The starting design was a 119-residue nanobody (VHH) modelled against a nuclease from Oscillatoriales, possibly a single domain of that protein.

Target: MNLTNLEIFEQLHEAVKGLLWMSESDYTFEALIWEFGEKISLDNEVVLKITKHSLDTPVKVIEFDSFFQWAITPKNWHNSEDADTVNRYQELVRIMKQYLSDLKVYKVGEIEIDVYIIGKTDVGDYAGLATVSIET

Starting nanobody: EVQLVESGGGVVQPGGSLRLSCAASGFSIIYNGMSWVRQAPGKGPEWVSSISYNGSSTLYADSVKGRFTISRDNSKNTLYLQMNSLRPEDTALYYCAKEEIVRDGYDYSSQGTLVTVSS

Predicted complex (target, then binder):
Amino acid sequence: MNLTNLEIFEQLHEAVKGLLWMSESDYTFEALIWEFGEKISLDNEVVLKITKHSLDTPVKVIEFDSFFQWAITPKNWHNSEDADTVNRYQELVRIMKQYLSDLKVYKVGEIEIDVYIIGKTDVGDYAGLATVSIET
Amino acid sequence: EVQLVESGGGVVQPGGSLRLSCAASGFSIIYNGMSWVRQAPGKGPEWVSSISYNGSSTLYADSVKGRFTISRDNSKNTLYLQMNSLRPEDTALYYCAKEEIVRDGYDYSSQGTLVTVSS
Repeated sequence: MNLTNLEIFEQLHEAVKGLLWMSESDYTFEALIWEFGEKISLDNEVVLKITKHSLDTPVKVIEFDSFFQWAITPKNWHNSEDADTVNRYQELVRIMKQYLSDLKVYKVGEIEIDVYIIGKTDVGDYAGLATVSIET
Repeated sequence: EVQLVESGGGVVQPGGSLRLSCAASGFSIIYNGMSWVRQAPGKGPEWVSSISYNGSSTLYADSVKGRFTISRDNSKNTLYLQMNSLRPEDTALYYCAKEEIVRDGYDYSSQGTLVTVSS
């Protein structure tokens, strides 16, 4: 893959337009790019700093596939709108796996959880999505 | 260090014009929607204008439509607000902000630039 960071950003931005993460409350997605220049390994501290959370904020790391499993799975009771939403999630997952490696989900905080779905670009920067999950 | 530094404010007569600039450093504005927000003395913040990451969409508060123009120069990492036909009620401290779409908010990290419109 040889897309630029801007091209990846634009792919993600378009893929999530009008798409909602559906938890106890619905939230949009925001496409993001984290440019560090040199190789840097993400860890919880780096994520907390770049997202402006206190360093004692709880962080839970979730496997990318596990996080999206429910969203990409069609159900017998789905109407046509639900099915369309599943198709959009399936396409989003395909796009993210196509352009990004080492995909992880960082769940930051509790109850009103900031969710960062992040993978590595070919040039060593990071790209992905932000959303919110309400989990009481 | 992530910074937004505003400039271009000053004292101007009613009907006059000013151009505000907002220079970003420590991050690239090309991945962000950007906004201008103002705060008059003793009042809460008031949204003025927003522009999408690539400049394709702009929005204005009703109070400034037709008089103010938001623009961006991504190559200079800079946001602008052209203010024409200024009125005394435009007197405020003006800030630029990075939009946070998910939580419908702004990331303010600046001092702002003061605009005073008086005769």

All structures and outcomes came from computational prediction, and no binding was measured. Numbering is sequential along each chain and follows no antibody scheme.

Binder Tyr31 and Tyr53 lay against the target's N-terminal helix, around Phe9. In the binder's CDR3 loop, Ile101 and Val102 met the target's strands around Glu30, Arg103 formed salt bridges with target Glu112 and Asp114, and Asp107 paired with target Lys52. All mutations were made in the binder.

## Trial 1

Glu100Arg, Ile101Lys and Asp104Arg made CDR3 more positive. Glu100 had grazed target Glu30, Ile101 had packed against it with a backbone hydrogen bond, and Asp104 had lacked a steady partner. The variant ranked far better and became the running best.

Lys101 lay against target Glu30 and Leu32 and hydrogen-bonded to the Ala31 backbone. Binder Ser28 and the Val102 backbone gained hydrogen bonds to target Glu35 and Glu30, respectively. Positive charge probably suited this acidic surface, although no mutation was isolated.

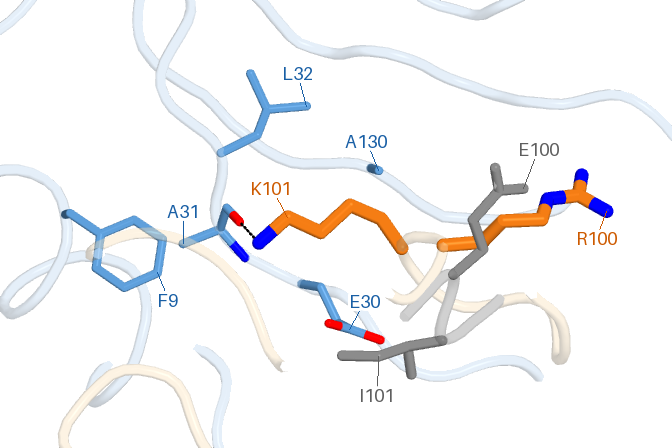
Ile101Lys and Glu100Arg near target Glu30, Ala31 and Leu32, with the old binder overlaid on the new pose (old side chains gray, new orange, target blue). Only one of the repeated predictions is pictured each time, with dashes for its possible hydrogen bonds; some don't hold up in repeat predictions, and the text doesn't count them.

## Trial 2

Lys101Val and Val102Pro replaced the new lysine and a valine nestled against target Tyr27, Glu30, Ala130, Thr131 and Val132. The pair was computed to be unfavorable. Hydrogen bonds to target Ala31, Glu30 and Glu35 disappeared. Valine lacks lysine's amine and proline has no backbone NH, which plausibly explained the first two losses.

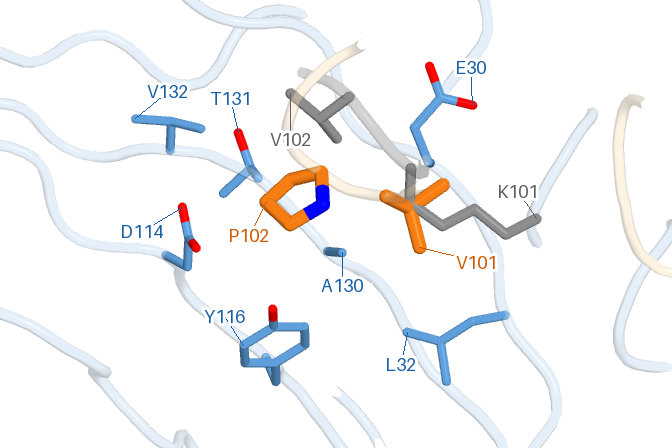
Val102Pro and Lys101Val beside target Glu30, Asp114 and Ala130.

## Trial 3

Lys101Val and Val102Ile altered the same two strand contacts, while Tyr106Leu changed a residue with no lasting contact. This design ranked far worse than the running best. Ile102 touched target Asp114, Tyr116 and Ala130, and the hydrogen bonds to Glu30, Ala31 and Glu35 were lost, suggesting a less well seated loop.

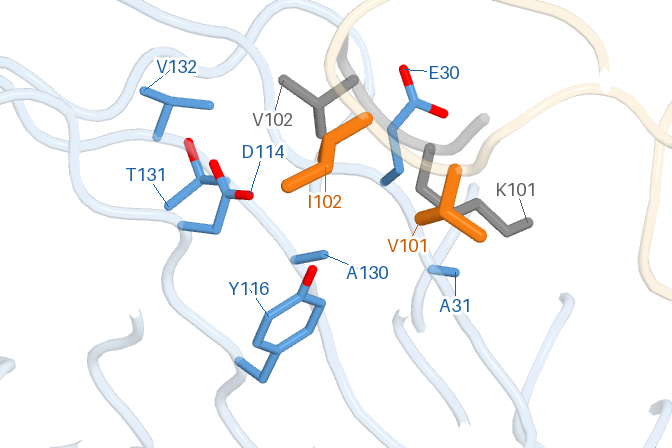
Val102Ile and Lys101Val with target Glu30, Tyr116 and Ala130.

## Trial 4

Tyr31Met, Tyr53Gln and Arg103Asn replaced both helix-facing tyrosines and the arginine bridging target Glu112 and Asp114. The result was a far poorer predicted binder. It could not be placed reliably, so its contacts were unknown, but removing aromatic packing and charge pairing together may have left too little to anchor it.

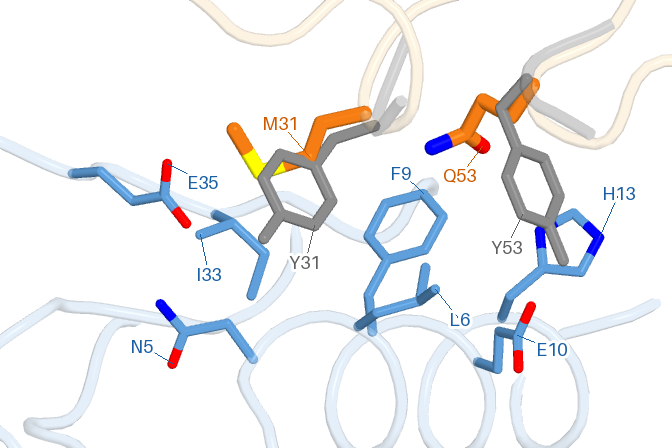
Tyr31Met and Tyr53Gln overlaid on the earlier pose, near target Leu6, Phe9 and His13.

## Trial 5

Arg100Leu, Val102Leu and Tyr108Ile were combined. Arg100 had brushed target Glu30, Val102 had sat on the strands, and Tyr108 had leaned on target Lys52. The combination ranked worse.

Leu100 reached target Lys52 while Ile108 lost it. Leu102 kept its backbone hydrogen bond but traded packing against target Tyr27 and Glu30 for Asp114 and Tyr116. The altered fit or the reduced positive charge could have been responsible.

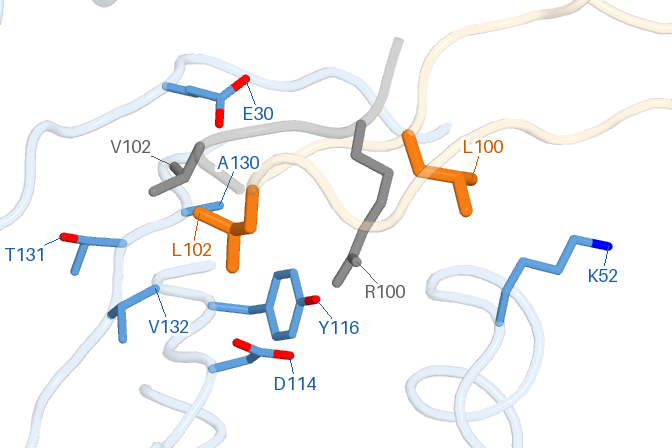
Val102Leu and Arg100Leu among target Glu30, Lys52 and Tyr116.

## Trial 6

Ser28Arg replaced a serine hydrogen-bonded to target Glu35, and Asn54Asp changed a residue without a steady partner. Computed to be favorable, both were carried into the running best. Arg28 formed a salt bridge with Glu35, whereas Asp54 made no lasting contact. The new charge pair was therefore the likelier contributor, though it was not tested alone.

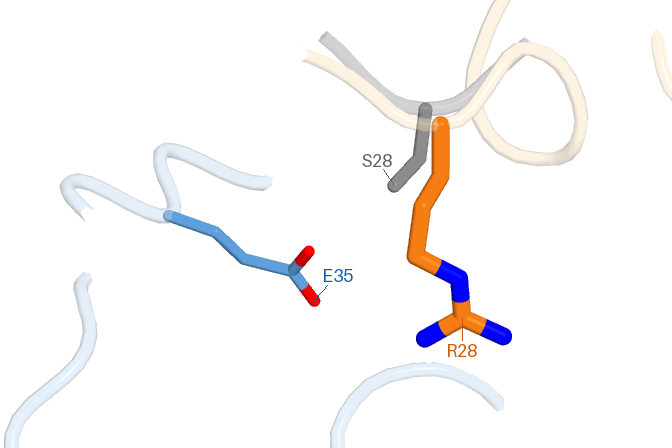
Ser28Arg beside target Glu35.

## Trial 7

Tyr31Pro removed a ring that touched target Asn5, Leu6, Phe9, Ile33 and Glu35. It came with Val102Leu on the strands and Asp107Arg at a slight contact with target Lys52. The variant ranked far worse, and no dependable pose emerged. Val102Leu had allowed a pose in trial 5, so the proline or the charge reversal near lysine seemed more suspect.

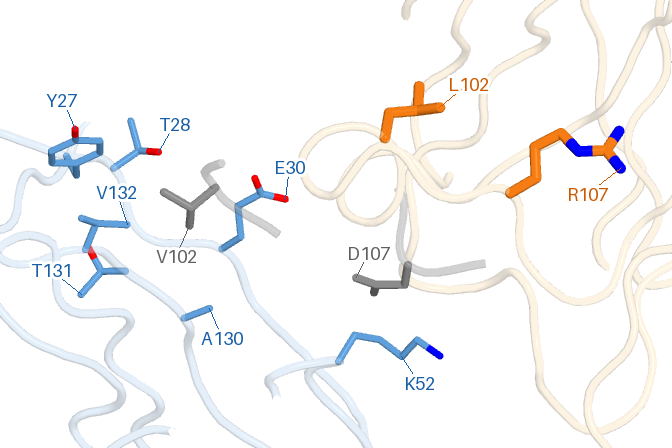
Val102Leu and Asp107Arg overlaid on the earlier pose, with target Tyr27, Glu30 and Lys52.

## Trial 8

Arg28Tyr and Arg103Gly removed the arginines paired with target Glu35, Glu112 and Asp114, while Asp107Glu lengthened the acid near target Lys52. These mutations were computed to be strongly unfavorable. Tyr28 merely packed against Glu35, Gly103 scarcely reached target Val132, and binder Val102 lost its backbone hydrogen bond. The missing salt bridges were a likely cause.

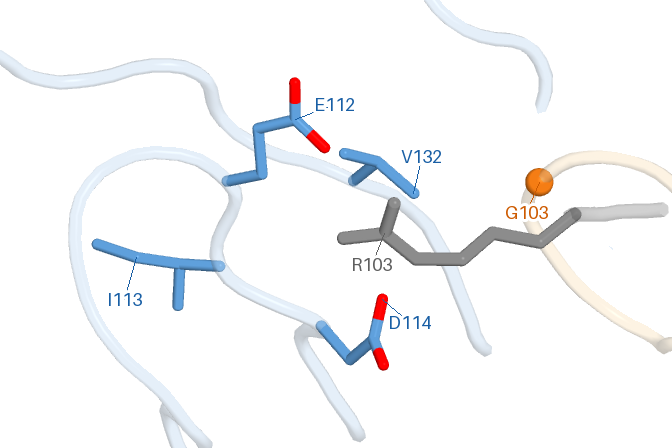
Arg103Gly opposite target Glu112, Asp114 and Val132.

## Trial 9

Arg28Ser and Lys101Ile restored two starting residues in place of those bonded to target Glu35 and Ala31. The reversion gave a far poorer predicted binder. Ser28 only grazed Glu35, and Ile101 packed against target Glu30 and Leu32 without the Ala31 hydrogen bond. Packing apparently could not substitute for the charged groups.

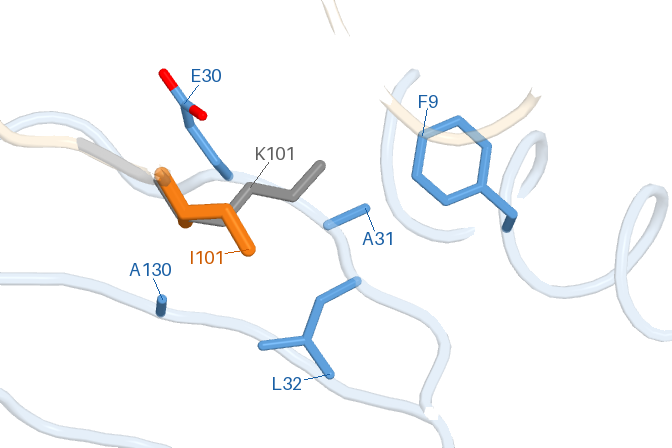
Lys101Ile near target Glu30, Ala31 and Leu32.

## Trial 10

Lys101Val and Val102Ser changed the two residues lying against target Glu30, and Tyr106Phe altered one with no steady contact. Against the running best, this ranked far worse. Val101 lacked the bond to target Ala31. Ser102 retained its backbone hydrogen bond but packed only against target Ala130, suggesting that valine's nonpolar bulk also mattered.

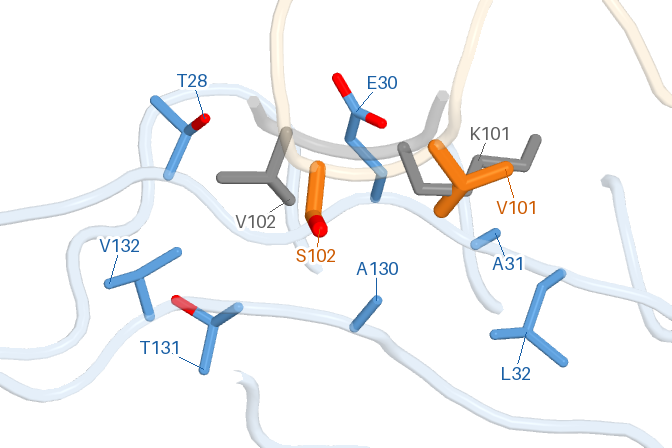
Val102Ser and Lys101Val with target Glu30, Leu32 and Ala130.

## Trial 11

Tyr53Met replaced the ring resting on target Phe9, Glu10 and His13, while Lys101Phe and Val102Lys changed the strand contacts. The set was computed to be highly unfavorable. Its placement was too uncertain for contacts to explain the result.

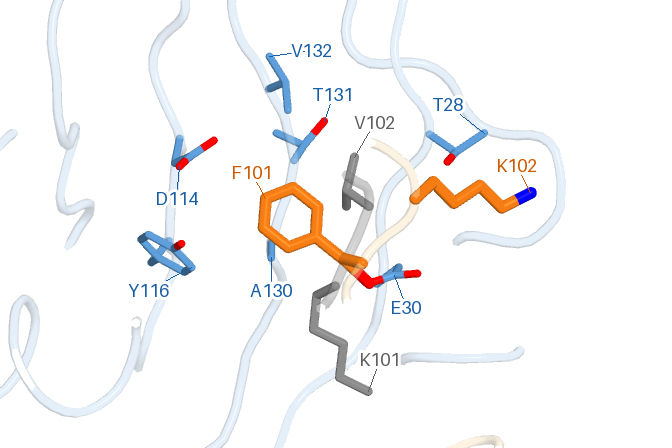
Val102Lys and Lys101Phe overlaid on the earlier pose, near target Glu30, Asp114 and Ala130.

## Trial 12

Val102His put a polar ring at the valine's site on the strands, and Asp107Gln neutralized the acid that grazed target Lys52. A far poorer predicted binder resulted. His102 hydrogen-bonded to target Glu30 but missed Tyr27 and Val132. Binder Lys101 exchanged its earlier contacts for backbone hydrogen bonds to target Thr28 and Glu30, so the larger ring may have displaced the loop.

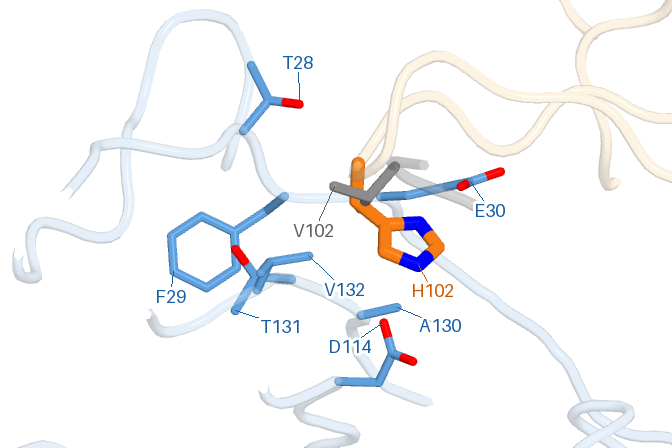
Val102His among target Thr28, Glu30, Ala130 and Thr131.

## Trial 13

Tyr53Phe removed the hydroxyl from a helix-facing ring, and Arg103Gly deleted the side chain bridging target Glu112 and Asp114. The pair ranked worse. Phe53 held target Phe9 and His13 but not Glu10, and binder Val102 came away from target Tyr27 and Glu30. As in trial 8, losing the arginine's salt bridges may have loosened its neighbor.

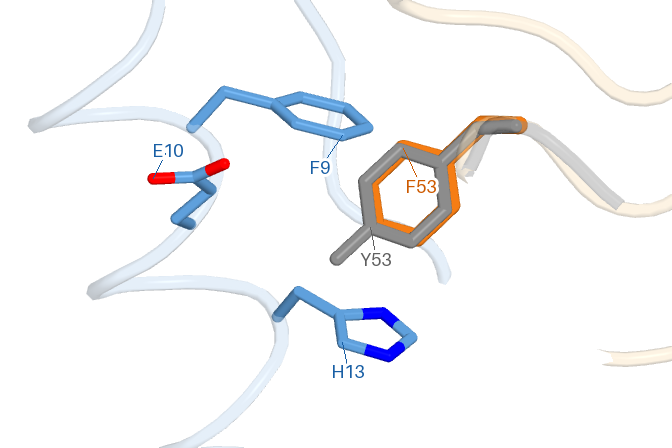
Tyr53Phe against target Phe9, Glu10 and His13.

## Trial 14

Tyr31Phe took the hydroxyl from a residue hydrogen-bonded to target Glu35, and Ser52Asn changed one with no stable contact. The variant was a better predicted binder and became the running best. Phe31 preserved the ring's packing without the hydrogen bond, which thus appeared dispensable. Asn52 found no steady partner, and the contacts did not explain the gain.

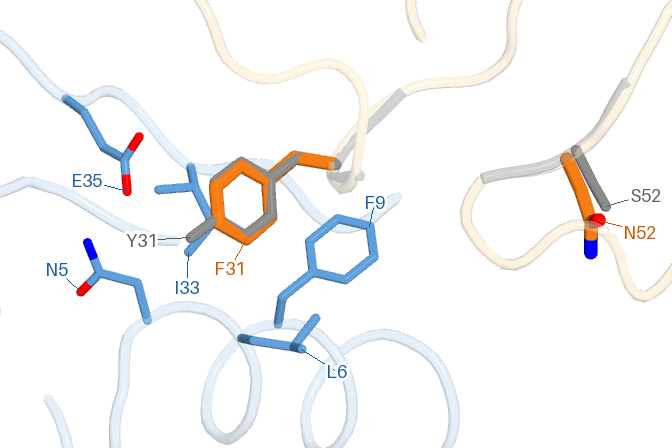
Tyr31Phe and Ser52Asn with target Leu6, Phe9, Ile33 and Glu35.

## Trial 15

Arg28Asn and Arg103Ile neutralized the partners of target Glu35, Glu112 and Asp114. The design ranked far worse. Asn28 hardly reached Glu35, Ile103 packed against target Asp114 and Tyr116, and binder Lys101 lost its hold on target Glu30, Ala31 and Leu32. Neutral side chains again seemed poor substitutes for the arginines.

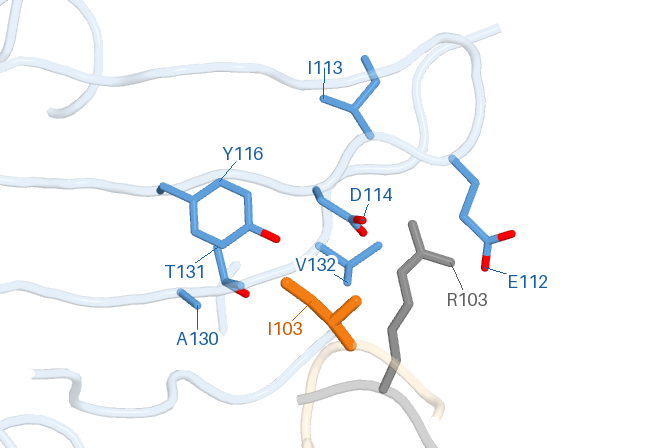
Arg103Ile near target Glu112, Asp114 and Tyr116.

## Trial 16

Ile30Asp and Phe31His made two residues more polar: both had touched target Leu6, and Phe31 also Asn5, Phe9, Ile33 and Glu35. The change was computed to be strongly unfavorable. No trustworthy pose was obtained, possibly because polar groups are costly to bury against this largely nonpolar patch.

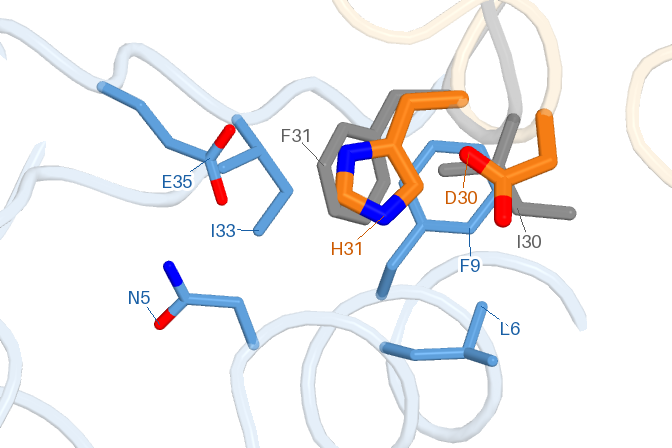
Phe31His and Ile30Asp overlaid on the earlier pose, beside target Leu6, Phe9 and Ile33.

## Final design

The best design overall came from trial 14 and ranked far better than the start. It carried Ser28Arg, Tyr31Phe, Ser52Asn, Asn54Asp, Glu100Arg, Ile101Lys and Asp104Arg. Its interface was confidently predicted and included a salt bridge from binder Arg100 to target Asp114.

Final nanobody: EVQLVESGGGVVQPGGSLRLSCAASGFRIIFNGMSWVRQAPGKGPEWVSSINYDGSSTLYADSVKGRFTISRDNSKNTLYLQMNSLRPEDTALYYCAKERKVRRGYDYSSQGTLVTVSS

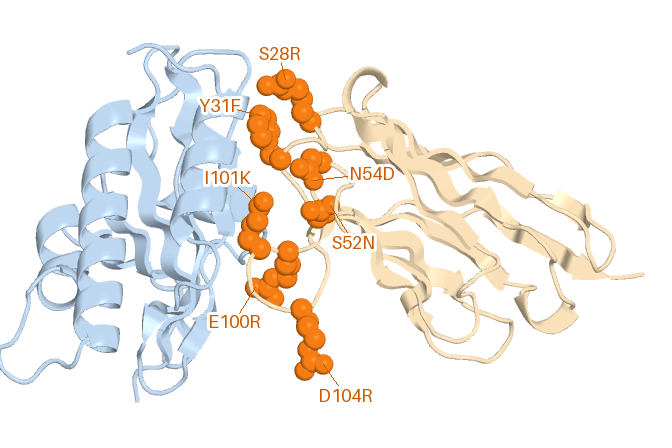
The final complex, with the target pale blue, the binder pale orange and side chains that differ from the start as orange spheres.

Because mutations were tried in groups, preferences at single positions remain inferences. The predictions favored positive binder side chains facing the target's acids: Arg28 at Glu35, Arg100 at Asp114, Arg103 at Glu112 and Asp114, and Lys101 along Glu30, reaching the Ala31 backbone. On the target's helix, they favored nonpolar Ile30 and aromatic rings at binder positions 31 and 53. On the strands, they favored a compact valine at binder position 102, with its backbone free to hydrogen-bond to target Glu30. They disfavored designs that neutralized the basic contacts, replaced Val102 with larger, polar or proline residues, or put polar groups at binder positions 30 and 31.